Scientist: The target is an ester cyclase from Chloroflexota, though the sequence may be only one domain of it. The binder is a minibinder of 71 residues.
Target sequence: MVSTKNQAAFLQAIEQWNSGNLNAYLELYDEHVVLNGFPPGLPPGRVGARLFYEGIWAAFPGSHLILHDLILEDDRLACRYELEATHQGEFMGVPPTGKKVRVPGITICRFEDGVCVERWNQADMMGWMQQLGAMPQ
Starting binder sequence, our first working design: MLRIVLERDVGDLHVVAFLARPEGEPGNYIVKVNGRPVAFAILDEDLSEEEVRRYIEETVERVIRYEEAKR

The two are predicted to dock like this:
Amino acid sequence: MVSTKNQAAFLQAIEQWNSGNLNAYLELYDEHVVLNGFPPGLPPGRVGARLFYEGIWAAFPGSHLILHDLILEDDRLACRYELEATHQGEFMGVPPTGKKVRVPGITICRFEDGVCVERWNQADMMGWMQQLGAMPQ
Amino acid sequence: MLRIVLERDVGDLHVVAFLARPEGEPGNYIVKVNGRPVAFAILDEDLSEEEVRRYIEETVERVIRYEEAKR
Repeated sequence: MVSTKNQAAFLQAIEQWNSGNLNAYLELYDEHVVLNGFPPGLPPGRVGARLFYEGIWAAFPGSHLILHDLILEDDRLACRYELEATHQGEFMGVPPTGKKVRVPGITICRFEDGVCVERWNQADMMGWMQQLGAMPQ
Repeated sequence: MLRIVLERDVGDLHVVAFLARPEGEPGNYIVKVNGRPVAFAILDEDLSEEEVRRYIEETVERVIRYEEAKR
């Protein structure tokens, strides 16, 4: 019941992301959502989420989330995912390379009444930059 | 915290750079053309304000060139 509501909210948000609807995706988050594992220096709350995801879409338009594992317990949802995208805008000082990337990640969302109030995210940032040819090694 | 740090009109392009840079933390900036995000970066925490502005100005110049090349 609570888990079903949280799962429905999460899956709807992913559907909106994959449909190119960032505003609708952001409705997953509480206005004051706490974001862990996101770049330091972002504004707090949903405003920070918007800045980061607009940045992702700037560099990787049409990015697509593939969901693998989804685990629900109490007020938490854990997801193992991949982000599939093509590098078509400037990202972290790297000019567009045209390279296709597949970035695995794991996230945990904590919900209150179907709204995400805290998120812990870990994406393979080293692998991401290596796929773009921007990392030494 | 998110503030406009550079704004330019070049022909029909309205280019705006937004910066979020809390004291003592790395900065994040995004550049938009006619409201569409086109560039994003994280700045090192130890940059001066002049260096930050220079990086953003260089990005805006590249963005303008990219957008003009599409025409």
Which part of the target does the binder sit on?

Colleague: A patch made of two loops and a helix. The target's Pro39, Pro40, Gly41, Leu42 and Pro43 form one loop, Gly89 to Gly93 form the other, and the helix contributes Leu51, Phe52, Glu54, Gly55, Trp57 and Ala58. It is mostly greasy, with negative charges at Glu54 and Glu90. All of the structures and all of the changes in binding here are computed; none has been measured.

Scientist: Take the triple mutant N28F + I42M + R62T first. What do those residues do in the working design?

Colleague: The mutant ranks far lower. In the working design, the side chain of the binder's Asn28, on its third strand, hydrogen-bonds to the backbone of the target's Pro40 and touches Leu42. Ile42, on the fourth strand, rests against Pro39 and Met92, and Arg62, on the helix, forms a salt bridge with Glu90. The mutant has no reliable predicted placement, so no new contacts can be read. Threonine carries no charge to pair with Glu90, which may contribute, but the three mutations can't be separated. The working design is unchanged.

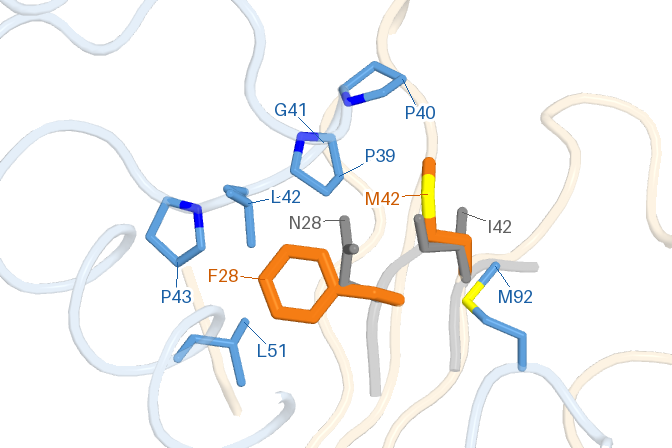
Close-up of I42M and N28F laid onto the earlier design's pose, with the old side chains gray, the new ones orange, and target residues including Pro39, Pro40, Leu42 and Met92 blue. Each close-up shows one of several predicted models, with close polar atoms joined by dashes; the description keeps to bonds found in a majority of the models.

Scientist: Next is R71Q, at the very end of the binder chain. What does swapping that arginine for glutamine do?

Colleague: Predicted affinity holds about level. Arg71 has no steady contact with the target, and neither does Gln71. Losing a positive charge there probably matters little because nothing on the target is within reach. The mutation is not carried forward.

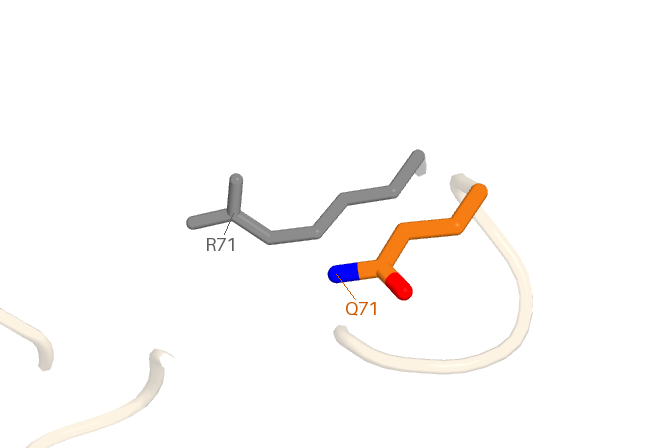
Close-up of R71Q, with no target residue close enough to be drawn.

Scientist: Another triple: E25Q + T59I + R62K. One is in a loop and two are on the helix. How does it fare?

Colleague: It scores far below the working design. The side chain of the binder's Glu25 hydrogen-bonds to the backbone of the target's Gly41 and lies against that glycine. Thr59 only grazes Glu90, while Arg62 holds its salt bridge to Glu90. The mutant's predicted pose can't be trusted, so the contacts don't say which mutation does the harm. Lysine keeps the positive charge at 62, so lost charge is not an obvious explanation. The working design stays.

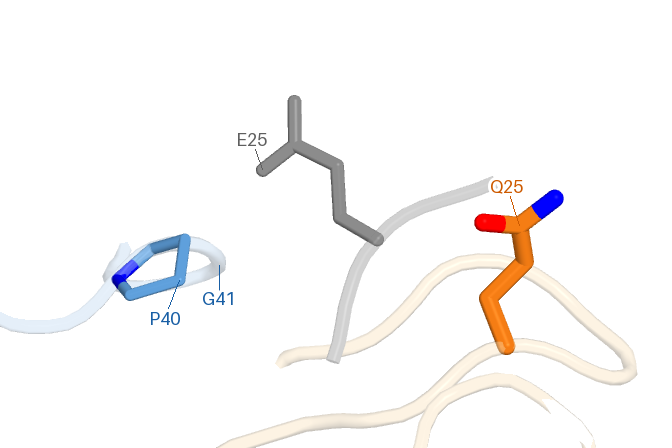
Close-up of E25Q laid onto the earlier design's pose, with the target's Pro40 and Gly41.

Scientist: Now a single mutation, A20T, on the second strand. What does the alanine touch?

Colleague: It touches the target's Pro43, and replacing it is computed to be strongly unfavorable. No dependable pose comes out for Thr20. Threonine is bulkier than alanine, so a likely reading is that there is little spare room beside Pro43. Ala20 remains.

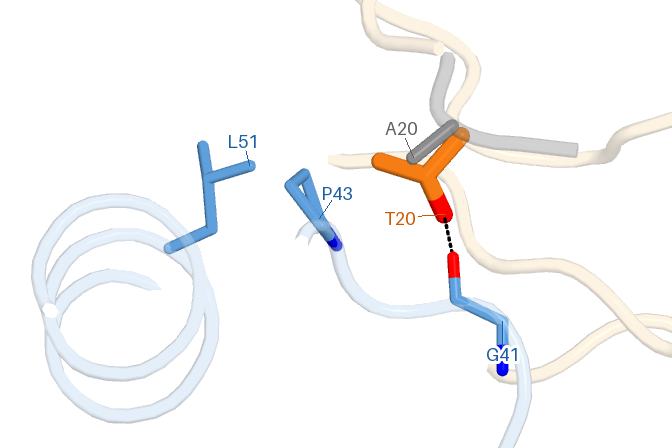
Close-up of A20T, with the target's Gly41, Pro43 and Leu51.

Scientist: And N28P, at the asparagine that bonds to Pro40?

Colleague: Predicted affinity falls, though less drastically than for A20T. Asn28 offers a polar side chain to the backbone of the target's Pro40. Proline's side chain has no polar group, so that hydrogen bond cannot form, which probably accounts for at least part of the drop. The mutant's own placement is uncertain. Asn28 is kept.

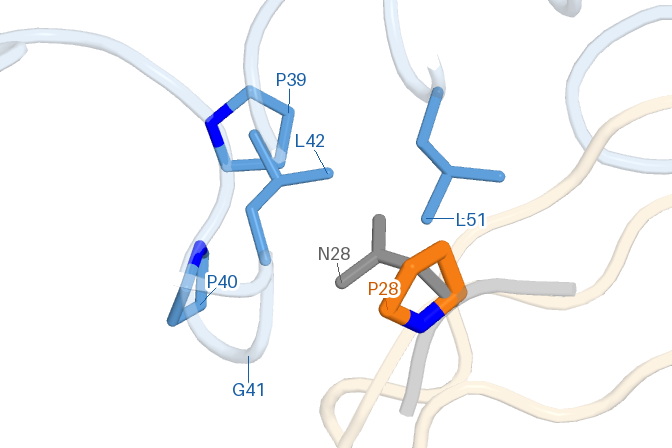
Close-up of N28P, with the target's Pro39, Pro40, Gly41, Leu42 and Leu51.

Scientist: Back to position 20 with A20I. This side chain is purely greasy, and its neighbor Pro43 is greasy too. Does that count for anything?

Colleague: Not in the predictions: the mutant ranks far lower, again without a pose to rely on. Threonine is partly polar and isoleucine is not, yet both fare badly. What they share is extra bulk, so size looks like the better explanation. The working design keeps its alanine.

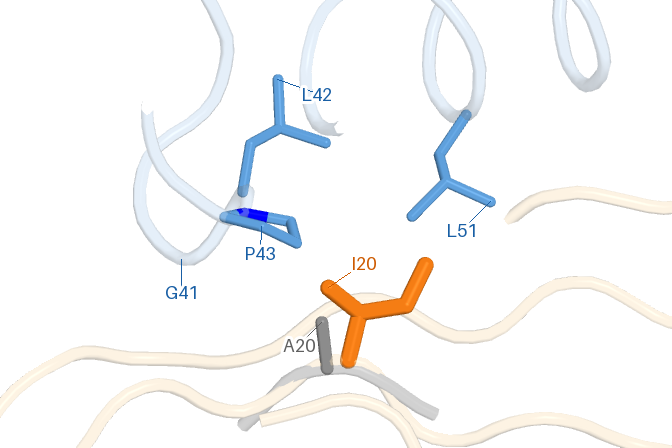
Close-up of A20I, with the target's Gly41, Leu42, Pro43 and Leu51.

Scientist: E25K reverses the charge in the loop that meets Gly41. What happens?

Colleague: The mutant scores below the working design, by a clear margin. Glu25 reaches the backbone of the target's Gly41 through its side chain. Whether Lys25 does so is unknown, since its pose is not confident. Lysine is longer as well as oppositely charged, and either could upset the fit. Glu25 stays.

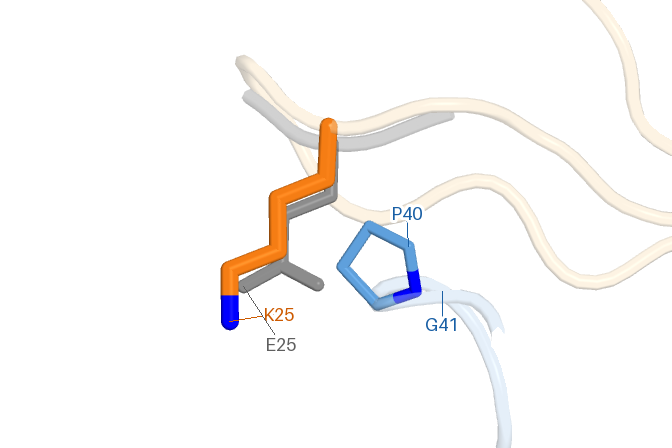
Close-up of E25K, with the target's Pro40 and Gly41.

Scientist: What about E25Y at the same spot, with a large aromatic ring?

Colleague: Predicted affinity falls a long way, further than with lysine. The modelled complex gives no firm position for Tyr25. A ring is much bulkier than glutamate, so it may not fit where the smaller side chain meets Gly41. The mutation is dropped.

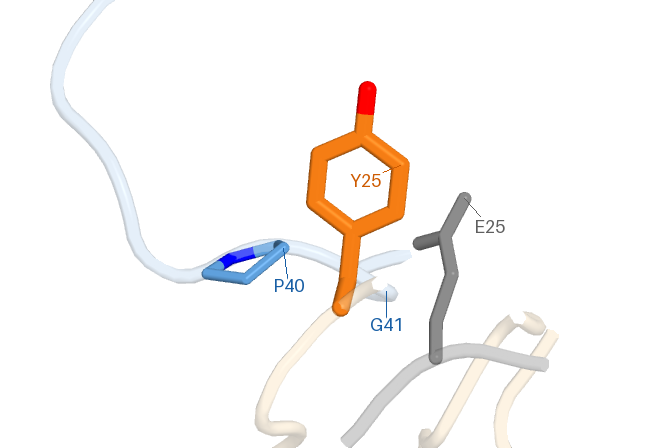
Close-up of E25Y, with the target's Pro40 and Gly41.

Scientist: Then a triple across two neighboring strands: I30V + A39Y + F40K.

Colleague: It is computed to be far less favorable. On the binder, Ile30 covers the target's Leu51 and Glu54, and Ala39 lies close to Ala58 and Glu90 with little real contact. Phe40 fills the space by Phe52, Gly55 and Phe91, while its backbone hydrogen-bonds with the backbones of Glu90 and Met92. F40K puts a charge where a greasy ring was, a plausible source of trouble, but the other two mutations could share the blame. The pose is unreliable, and the working design is unchanged.

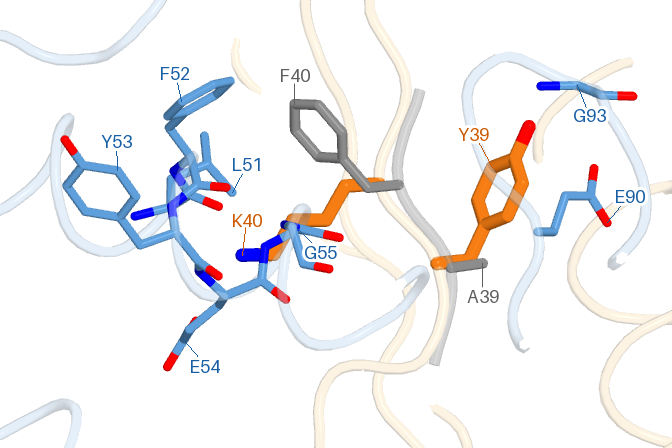
Close-up of F40K and A39Y laid onto the earlier design's pose, with target residues including Phe52, Glu54, Gly55 and Glu90.

Scientist: A39L tests position 39 alone. How does leucine do there?

Colleague: It ranks far lower. Ala39 is near the target's Ala58 and Glu90 but makes only marginal contact. Leucine is considerably larger, and the likely problem is that the close approach of this strand leaves no space for it. The new pose is not clear enough to confirm that. Ala39 stays.

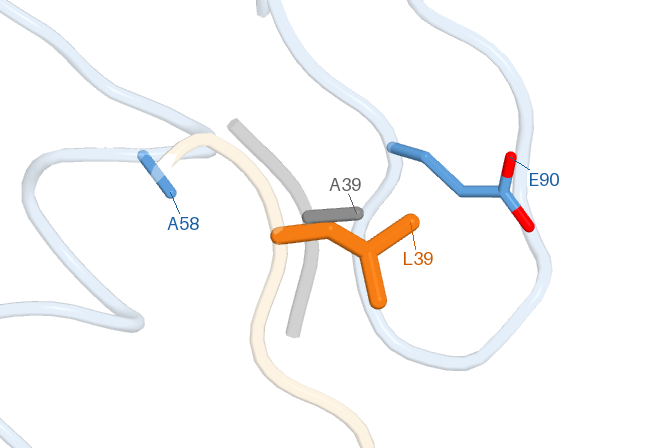
Close-up of A39L laid onto the earlier design's pose, with the target's Ala58 and Glu90.

Scientist: I42L looks like a gentle change, one greasy side chain for another. What is the result?

Colleague: Predicted affinity drops sharply. Ile42 sits against the target's Pro39 and Met92. Leucine has the same size and greasiness but branches at a different point, so shape is the natural suspect. No confident pose supports or refutes that. The isoleucine is retained.

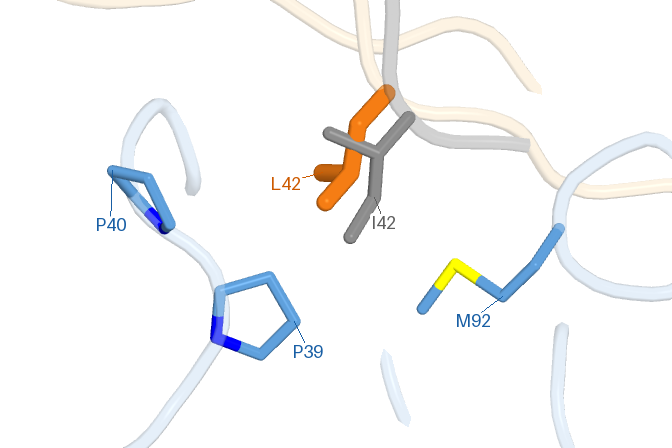
Close-up of I42L, with the target's Pro39, Pro40 and Met92.

Scientist: I30R puts a positive charge near the target's Glu54. Could the two pair up?

Colleague: On paper they could, but the mutant scores far below the working design. Ile30 touches Leu51 as well as Glu54, and a charged side chain is a poor match for a leucine. The binder's Lys32 also already forms a salt bridge with Glu54. The predictions don't place Arg30 firmly, so this remains an inference. Ile30 is kept.

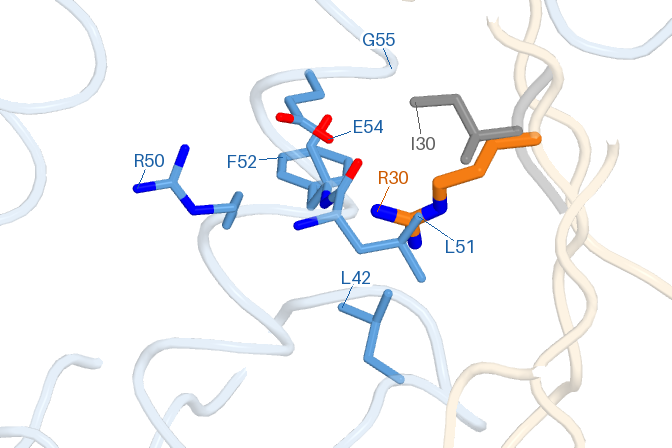
Close-up of I30R laid onto the earlier design's pose, with target residues including Leu42, Leu51, Glu54 and Gly55.

Scientist: F40H keeps an aromatic ring at position 40. Where does that leave the mutant?

Colleague: It ranks lower, a plain loss rather than a severe one. Phe40 lies among the target's Phe52, Gly55 and Phe91. Histidine's ring is smaller and more polar, so it probably fills that greasy space less well. Its modelled position is uncertain. The working design still carries Phe40.

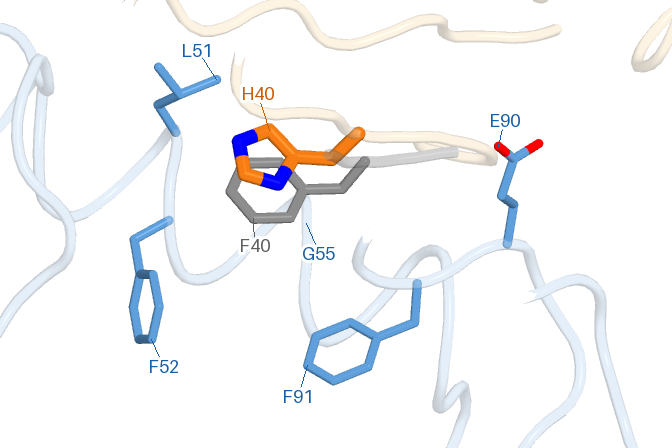
Close-up of F40H, with the target's Leu51, Phe52, Gly55, Glu90 and Phe91.

Scientist: P26L is in the loop beside Glu25. What does that proline do?

Colleague: It rests on the target's Pro40, and the mutation is computed to be highly unfavorable. Leucine is greasy too, so lost greasiness is unlikely to be the cause. Proline is rigid and leucine is flexible, which may matter in a loop. There is no trustworthy pose to check this against. Pro26 remains.

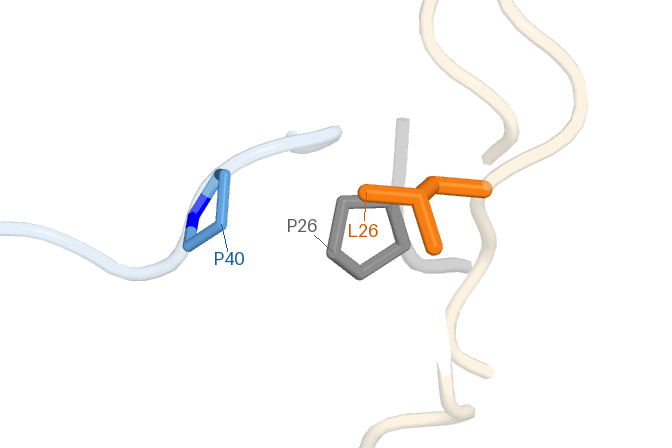
Close-up of P26L laid onto the earlier design's pose, with the target's Pro40.

Scientist: F40V removes the ring altogether but stays greasy. What happens?

Colleague: Predicted affinity falls heavily, more than with histidine. Valine is much smaller than phenylalanine and likely leaves the space by Phe52, Gly55 and Phe91 poorly filled. The placement is again not confident. The mutation is not adopted.

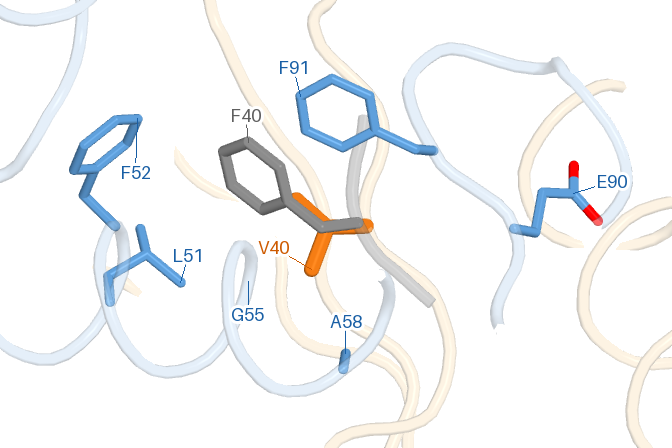
Close-up of F40V laid onto the earlier design's pose, with target residues including Phe52, Gly55, Glu90 and Phe91.

Scientist: And F40Y, which keeps the full ring and adds a hydroxyl?

Colleague: This mutant ranks far higher and becomes the working design. Tyr40 keeps the contacts with the target's Phe52, Gly55 and Phe91, along with the backbone hydrogen bonds to Glu90 and Met92, and its side chain now also touches Met92. A large aromatic ring with one polar group seems to suit this site. Still, one added contact hardly explains so large a gain.

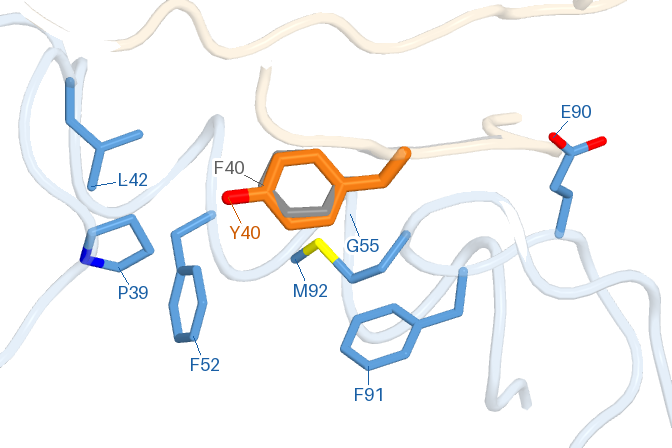
Close-up of F40Y, with target residues including Phe52, Gly55, Glu90, Phe91 and Met92.

Scientist: With Tyr40 in place, consider V38F, two residues earlier on the same strand.

Colleague: It scores below the new working design. Val38 comes only marginally close to the target's Ala58, Gly89 and Glu90, and Phe38 does the same. The larger ring gains no real contact, and the contacts don't explain the loss. Val38 stays.

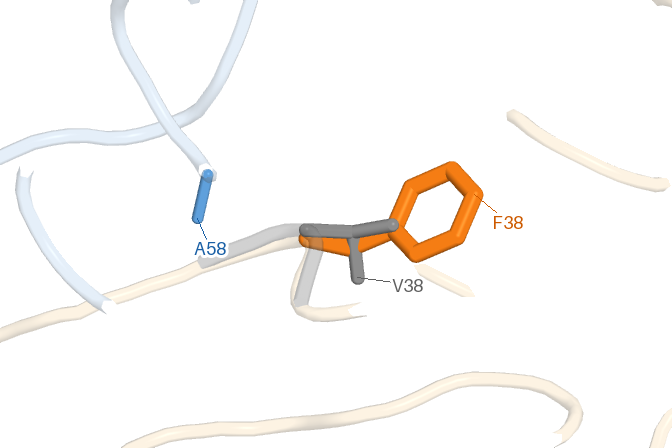
Close-up of V38F, with the target's Ala58.

Scientist: Then E25Q + N28H + I30L, on top of Tyr40. What do these three do together?

Colleague: Predicted affinity rises, clearly but less than with F40Y, and all three are carried forward. Gln25 keeps the side-chain hydrogen bond to the backbone of the target's Gly41, and Leu30 still covers Leu51 and Glu54. His28 keeps the side-chain bond to the backbone of Pro40 and now touches Pro39, Gly41, Leu42 and Leu51, where Asn28 touched only Leu42. That wider contact is the most visible change, but no mutant isolates it, so the three share the credit.

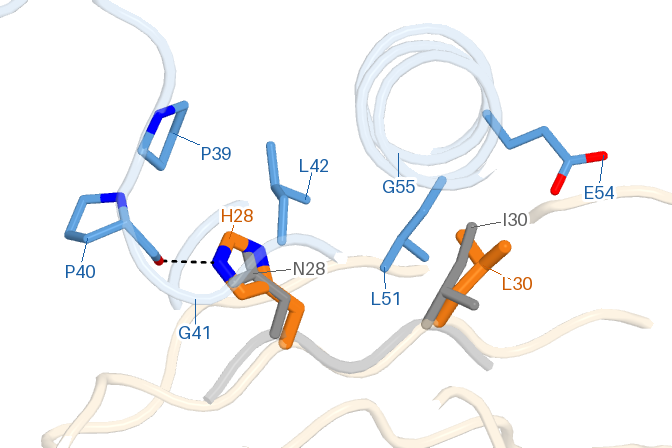
Close-up of N28H and I30L, with target residues including Pro39, Pro40, Leu42, Leu51 and Glu54.

Scientist: So which design is the overall best?

Colleague: This one, with E25Q, N28H, I30L and F40Y. It ranks far above the start, and its predicted interface is confident.
Final binder sequence: MLRIVLERDVGDLHVVAFLARPEGQPGHYLVKVNGRPVAYAILDEDLSEEEVRRYIEETVERVIRYEEAKR

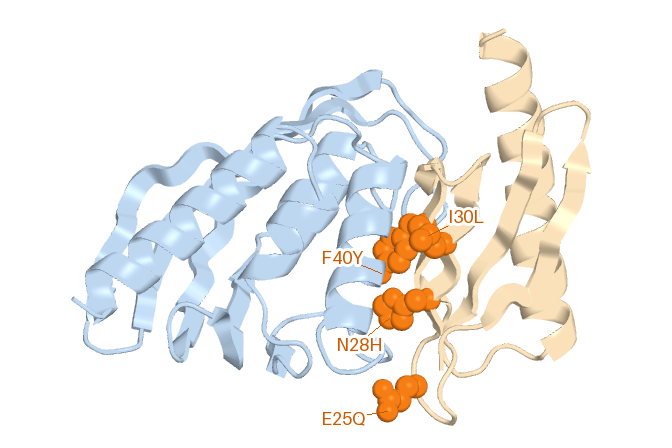
The whole final complex, with the target pale blue, the binder pale orange, and the side chains that differ from the start shown as orange spheres.

Scientist: What does this target want from a binder, then?

Colleague: The predictions favor a large aromatic side chain at position 40, against Phe52, Gly55, Phe91 and Met92. Tyrosine is best, phenylalanine is weaker, and histidine and valine are worse still. Next to it, position 39 should stay small, and nothing is gained from a larger ring at 38.

Against the proline-rich loop, they favor alanine at 20, proline at 26 and isoleucine at 42; even leucine is costly at 42. Position 25 wants a side chain that can hydrogen-bond to Gly41's backbone without much bulk. Glutamate serves, and so does glutamine in the final combination, while lysine and tyrosine do not. Position 28 wants a polar side chain that reaches Pro40's backbone. Histidine looks promising there, though it was only tried alongside other mutations.

Facing Leu51, position 30 should be greasy: isoleucine works, leucine is accepted within the final combination, and arginine is strongly disfavored. For the target's negative charges, Lys32 pairs with Glu54 and Arg62 with Glu90. Keeping both is sensible, but 32 was never varied and 62 changed only in combinations that failed. Position 71 appears free to vary, at least to glutamine.

The things to avoid are added bulk where the strands come close, charge over the greasy patch, and the assumption that a similar greasy residue will do equally well.